The target was a pyrin domain-containing protein from Pomacentridae, the damselfishes, and the sequence used may be just one domain of it. The binding site was mostly helical, with hydrophobic side chains set among charged ones.

Target sequence: MTTPKEILLRTLEELGKEEFDKFKWYLNQEGVLEDFKSIPKSRLEDANRVNTVDQMVQINGTTNAIKVTEKVLMKMNKIELVRKISRTIKECTGK

Starting binder, a nanobody (VHH): QVQLVESGGGLVQAGGSLRLSCAASGRIDSDAAFGWFRQAPGKEREFVAVVWWSSGSTDYAHSVKGRFTISRDNAKNTVYLQMNSLKPEDTAVYYCAVFQPDEDGYFEVYWGQGTQVTVSS

Predicted complex (target, then binder):
């Protein structure tokens, strides 16, 4: 079965370098993540996609890491990717 | 939670125009985005356009840029798709969708029933 961390990793792998850097920028922003703990810049600036997934889960927990990812991707206009994630998560949580 | 009703589809000749409407009832979250998707026979549903409910920011599929315009009217809970310079390949059932957090905070997608657009050559 695909784990939540694997879903998040596959999601970040869909982003190009500039998009991934922007994704990390949003994770550090207070206003964007007001309902969730922002991730300090020092933990993100050299993080690859695997490290970033680990940071999201460590700081916010698995459920909130997914919610944060969806919210950030919506703000980045990645609607098709959010649709894909939503379908995958429903398949995994429906078990 | 939220219900969507599309209208405005029909038969039009190539080069013509149509305007689709999507009326939403129920709760619309400030983080919501409304999208138009389409599905031609034998194909998967594909993205057409999106508008962010609060900011009004938009994005489009490459195949429709410059021809289609998505807009919204927050007061009427309605989203529109203006389709100009229509081509036979635009023939499809067009679906309105809203992407917003559910009660648990996960983004869910809610779909309308679809409206047929047929573009004759």
């Amino acid at each position: 079965m695909t784990t939540p961390k694997e879903i998040l990793l596959r999601t970040l792998e869909e982003l190009g370098k500039e998009e991934f850097d922007k994704f990390k920028w949003y994770l550090n922003q207070e206003g964007v993540l007001e309902d969730f703990k922002s991730i300090p810049k020092s933990r993100l600036e050299d993080a690859n996609r695997v490290n970033t997934v680990d940071q999201m889960v460590q700081i916010n927990g698995t459920t909130n890491a997914i919610k944060v990812t969806e919210k950030v991707l919506m703000k980045m206009n990645k609607i098709e990717l959010v649709r894909k994630i939503s379908r995958t998560i429903k398949e995994c949580t429906g078990k | 939670q939220v219900q969507l009703v599309e209208s405005g589809g029909g038969l039009v000749q190539a080069g013509g125009s149509l305007r689709l409407s999507c009326a939403a009832s129920g709760r619309i979250d400030s983080d919501a985005a409304f999208g138009w998707f389409r599905q031609a026979p034998g194909k998967e549903r594909e993205f057409v356009a999106v508008v962010w409910w609060s900011s009004g920011s938009t994005d489009y599929a490459h195949s429709v840029k410059g021809r289609f315009t998505i807009s919204r009217d927050n007061a009427k809970n309605t989203v529109y798709l203006q389709m100009n310079s229509l081509k036979p390949e635009d023939t499809a059932v067009y679906y309105c969708a809203v992407f917003q957090p559910d009660e648990d905070g996960y983004f869910e997608v809610y779909w309308g029933q679809g409206t047929q657009v047929t573009v004759s050559s």

Residues are numbered sequentially along each chain, not by an antibody scheme. The target's site included hydrophobic I66, M74, I79 and V82, basic K67, K71, R83 and K90, acidic E70 and the loop residue N77. All structures and binding effects described here were computed, not measured. Each design was made from the baseline, the best sequence up to that point.

Design 1 was F107N, in CDR3. The binder's F107 lay against target E70, K71 and M74, and its backbone hydrogen-bonded to E70 and S86. Predicted binding was reduced. No reliable pose emerged, but a small polar amide probably could not replace the ring's packing.

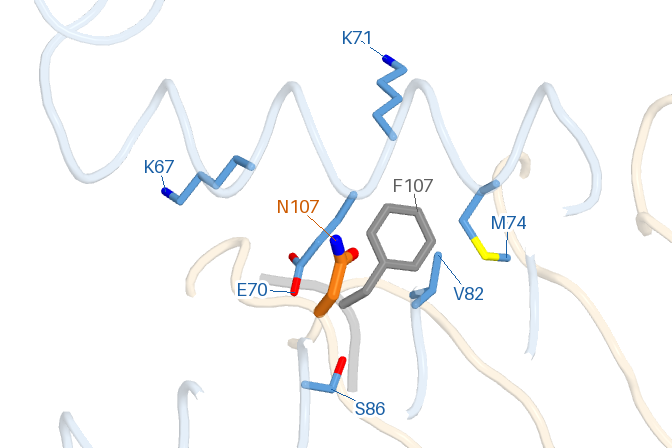
F107N laid onto the earlier pose, with the old side chain gray, the new one orange, and target residues including E70, K71 and M74 blue. Throughout, dashed lines are the polar contacts of just the one model drawn; the text counts only contacts that most of the models share.

Design 2, Y106E, changed the neighbouring CDR3 residue, which rested on target T63, I66 and K67. It scored below the baseline and could not be placed with confidence. A negative charge near K67 apparently did not compensate for the lost ring.

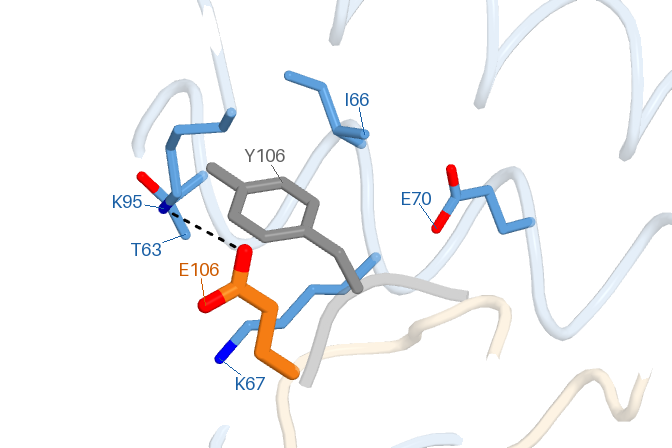
Y106E with target T63, I66, K67, E70 and K95.

Design 3, D31R, reversed the charge of a CDR1 residue that formed a salt bridge with target K71. The modelled interaction got weaker. The pose was uncertain, though replacing an attraction with two adjacent positive charges was a likely cause.

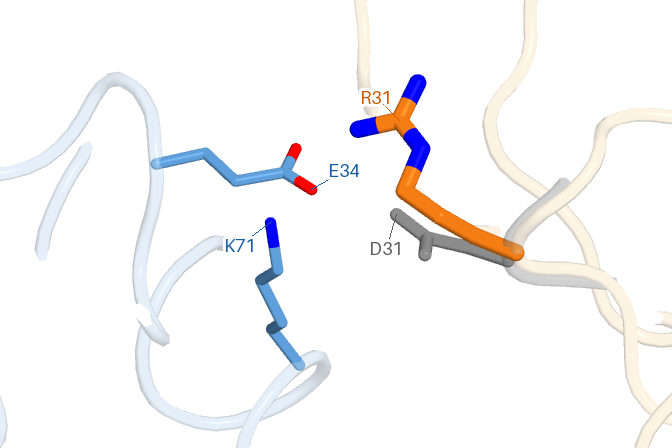
D31R with target E34 and K71.

Design 4 was W52H, in CDR2, where the tryptophan contacted target M74 and N77 and hydrogen-bonded to the latter. It was predicted to bind better and became the baseline. H52 kept the hydrogen bond without the packing, suggesting that a smaller polar side chain suited this loop edge.

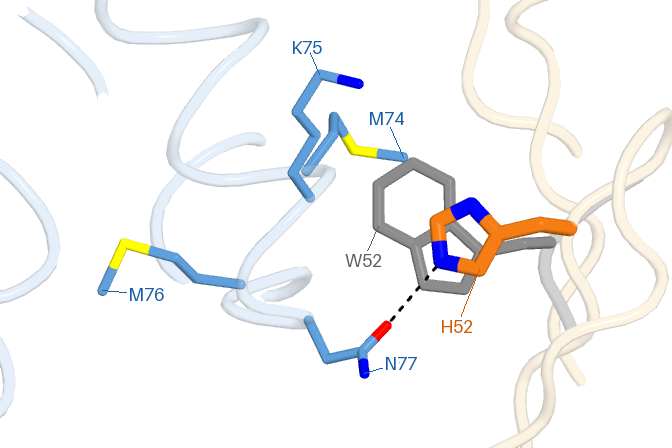
W52H with target M74, K75, M76 and N77.

Design 5, F99H+F107H, altered two CDR3 rings. F99 sat on target M74, I79 and R83, while F107 now covered target V82 as well as E70, K71 and M74. Predicted binding was greatly reduced, with no dependable pose. Histidines were probably too polar for this patch, although the two effects could not be separated.

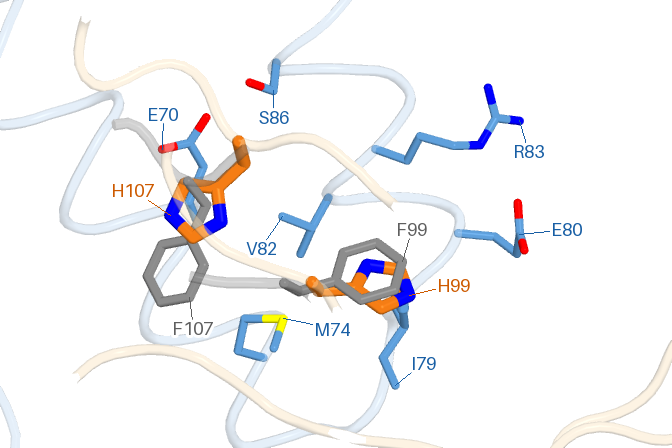
F99H+F107H with target residues including M74, I79, V82 and R83.

Design 6 was Y106Q. In this baseline the tyrosine leaned on target I66 and K67. The substitution was predicted to be harmful. Q106 hydrogen-bonded to target E70, binder A33 met target I79, and binder S57 gained a backbone hydrogen bond to target N77. These additions seemingly counted for less than the ring's packing.

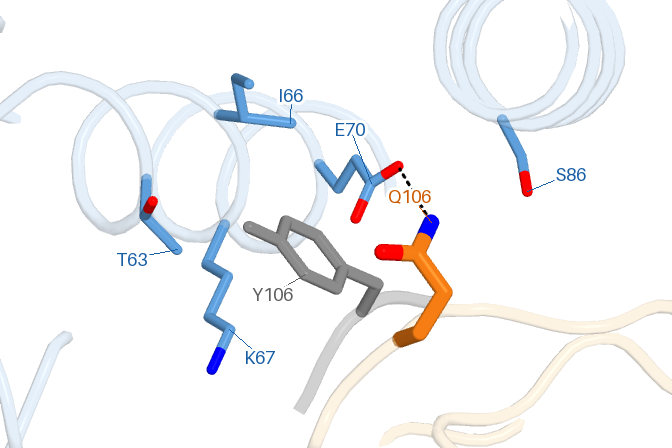
Y106Q with target T63, I66, K67, E70 and S86.

Design 7, Y106P, replaced the same tyrosine over target I66 and K67. It scored far below the baseline and yielded no trustworthy pose. Besides removing the aromatic surface, proline restricts the backbone and may have distorted CDR3.

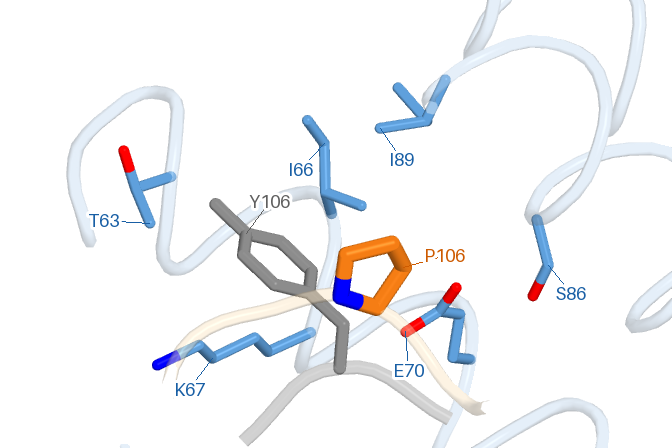
Y106P with target residues including I66, K67 and I89.

Design 8, F107E, put an acid in place of the ring contacting target E70, K71, M74 and V82. The modelled interaction got much weaker, and the pose was unresolved. Burying a charge beside M74 and V82 would probably be costly, and E70 could have repelled it.

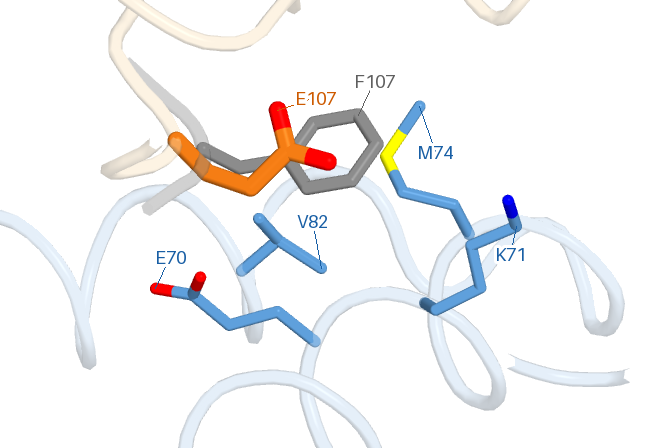
F107E laid onto the earlier pose, with target E70, K71, M74 and V82.

Design 9, F99Y, added a hydroxyl to the ring lying on target M74, I79 and R83. It was predicted to bind worse. Y99 kept those partners, while binder Y106 reached target I89 and binder F107 lost its packing against target K71. The hydroxyl may have fitted poorly in nonpolar surroundings and shifted the loop.

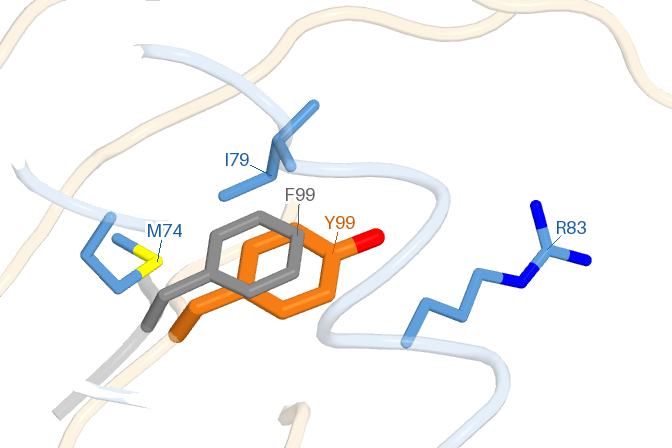
F99Y with target M74, I79 and R83.

Design 10, F99W, enlarged that same ring against target M74, I79 and R83. Predicted binding was reduced. W99 retained M74 and I79 but lost R83. Together with the tyrosine result, this suggested a space sized for phenylalanine.

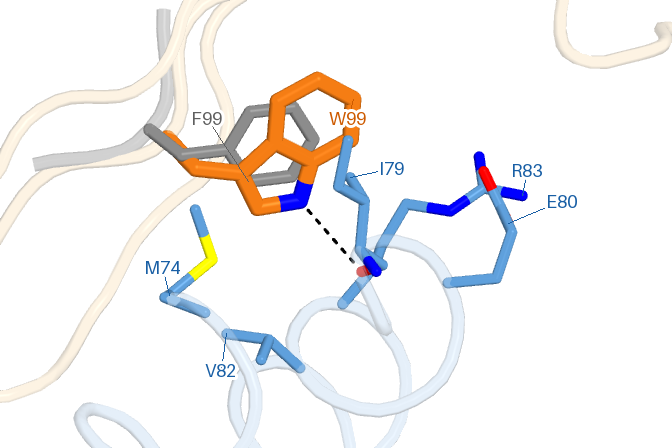
F99W with target M74, I79, E80, V82 and R83.

Design 11 repeated Y106E, now alongside H52, removing the ring from target I66 and K67. It scored far below the baseline. Again no pose was reliable, and glutamate seemed a poor match for isoleucine and the nonpolar stem of lysine.

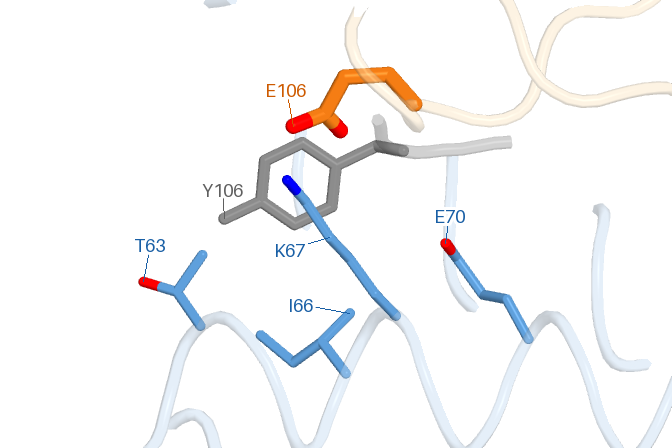
Y106E with target T63, I66, K67 and E70.

Design 12 was F107D, at the ring that covered target E70, K71, M74 and V82. It was predicted to bind much worse and could not be confidently positioned. As with glutamate, the likely problem was a charge where hydrophobic bulk had been.

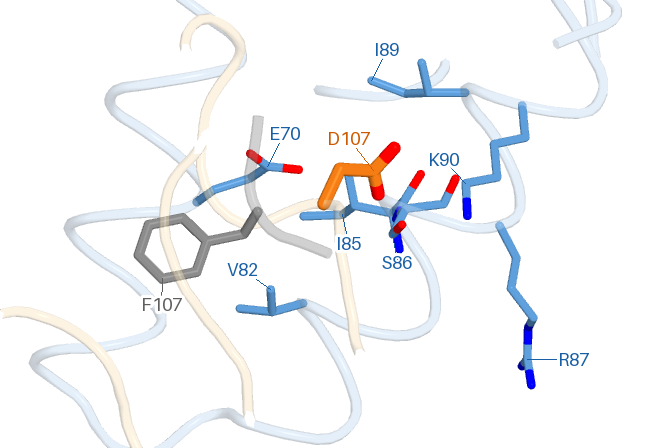
F107D laid onto the earlier pose, with target residues including E70, V82 and S86.

Design 13, Y106V, exchanged the tyrosine on target I66 and K67 for a small hydrophobic residue. The modelled interaction got weaker, with the pose in doubt. Hydrophobicity alone appeared insufficient, perhaps because valine lacked the ring's reach.

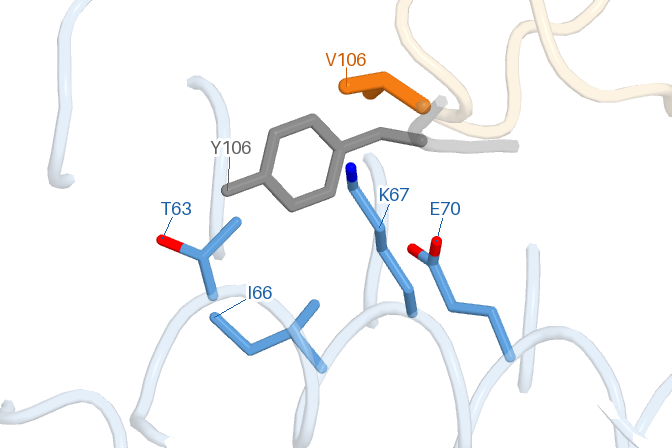
Y106V with target T63, I66, K67 and E70.

Design 14 was D59E+E108Q. In CDR2, D59 only grazed target N77, whereas E108 in CDR3 hydrogen-bonded to target S86 and formed a salt bridge with K90. The pair was predicted to be harmful. E59 remained marginal, and Q108 kept just a faint contact with S86. Losing E108's interactions was the likelier cause, though neither substitution was tested alone.

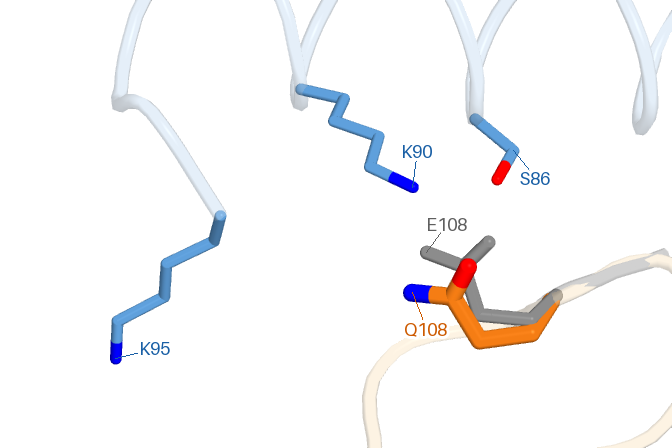
E108Q with target S86, K90 and K95.

Design 15, Y106T, placed a short polar residue where tyrosine met target I66 and K67. It scored below the baseline and gave no convincing pose. Threonine offered a hydroxyl but, like valine, probably too little surface.

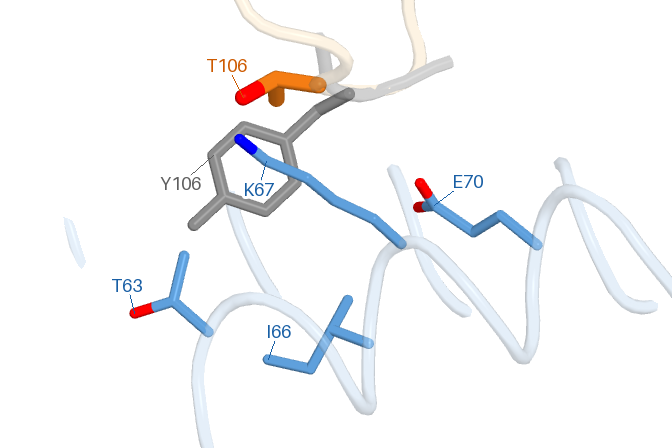
Y106T with target T63, I66, K67 and E70.

Design 16 was H52Q+P101E. H52 hydrogen-bonded to target N77, and P101 in CDR3 had no consistent target contact. Predicted binding was greatly improved, and both substitutions entered the baseline. Q52 kept the N77 bond and added one to the backbone of target M74, while E101 formed a salt bridge with target K71. Binder V50, F99 and Y106 gained packing against target N77, V82 and I89, respectively, though binder F107 lost its backbone bond to target S86. Either new polar interaction could have contributed, and the credit could not be divided.

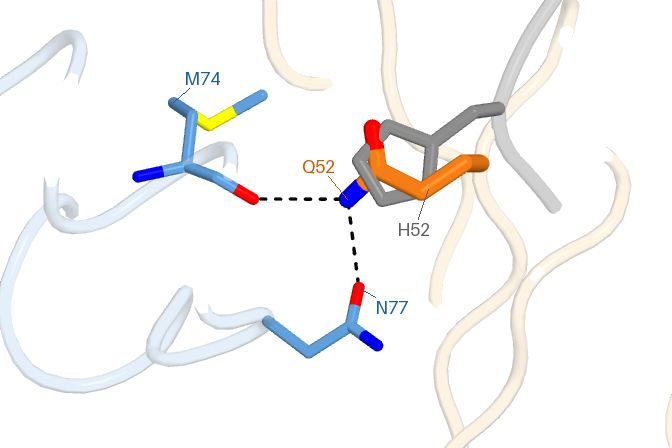
H52Q with target M74 and N77.

Design 17, G105L, added a side chain to a CDR3 glycine that lightly brushed target K67 and E70. Predicted binding was essentially unchanged, so the baseline stayed. L105 reached target D35 and F36, while binder E108 lost its hydrogen bond to target S86. The gain and loss may have cancelled.

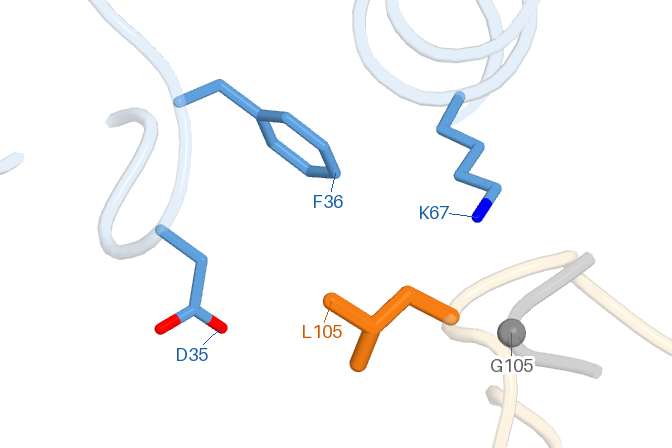
G105L with target D35, F36 and K67.

Design 18, D104E, lengthened a CDR3 residue whose backbone hydrogen-bonded to target K67. The substitution was predicted to be harmless but brought no clear gain and was not kept. The bond persisted, presumably because it did not depend on side-chain length.

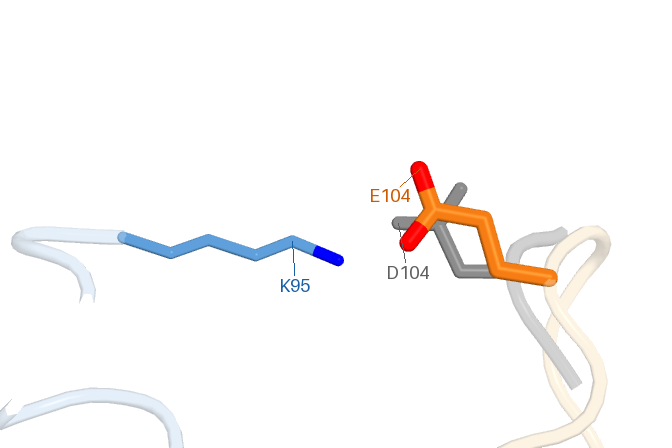
D104E with target K95.

Design 19, D102N, neutralized a CDR3 residue with no stable partner on the target. It scored above the baseline and was kept. N102 only skimmed target K95, but binder D104 and Y106 now lay against that lysine. Binder F107 regained its backbone bond to target S86, as binder E108 lost its own bond there. N102's slight contact did not explain the gain, which may have come from the loop settling differently.

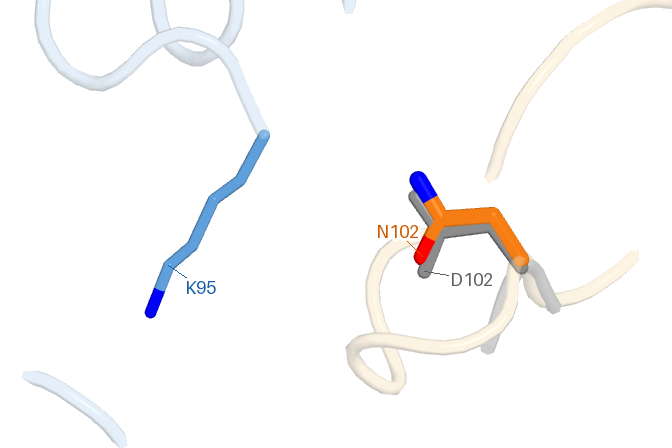
D102N with target K95.

Design 19 was the best overall. It carried W52Q+P101E+D102N relative to the start, was predicted to bind far better, and had a confidently modelled interface.

Final sequence: QVQLVESGGGLVQAGGSLRLSCAASGRIDSDAAFGWFRQAPGKEREFVAVVQWSSGSTDYAHSVKGRFTISRDNAKNTVYLQMNSLKPEDTAVYYCAVFQENEDGYFEVYWGQGTQVTVSS

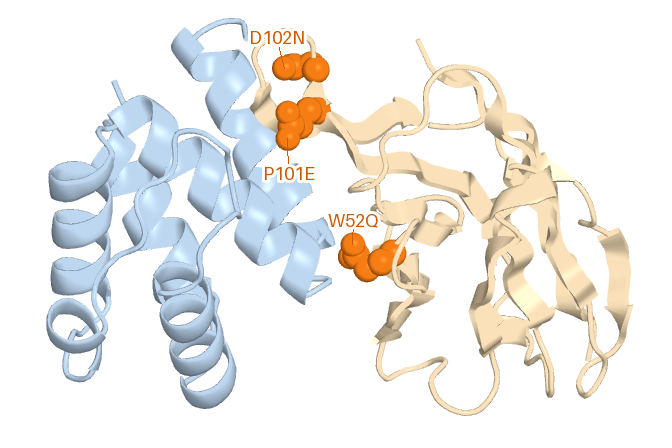
The whole final complex, with the target pale blue, the binder pale orange, and the side chains of W52Q+P101E+D102N as orange spheres.

For this target, the predictions favored an aromatic core in the binder's CDR3: F99 against target M74, I79, V82 and R83, F107 against target E70, K71, M74 and V82, and Y106 across target I66, K67, I89 and K95. Framework residues added to it, with binder F37 and F47 on target I79 and binder W111 on target R83.

Around that core, they favored acids facing lysines, with binder D31 and E101 paired to target K71 and binder E108 to target K90, although the evidence for E101 and E108 came from double substitutions. They also preferred a polar residue smaller than tryptophan at binder position 52, able to hydrogen-bond to target N77, and asparagine over aspartate at 102. Positions 104 and 105 each tolerated the one substitution tried. The changes predicted to be worth avoiding were polar or acidic residues at 107, smaller nonaromatic residues at 106, larger aromatic side chains at 99, and a positive charge at 31.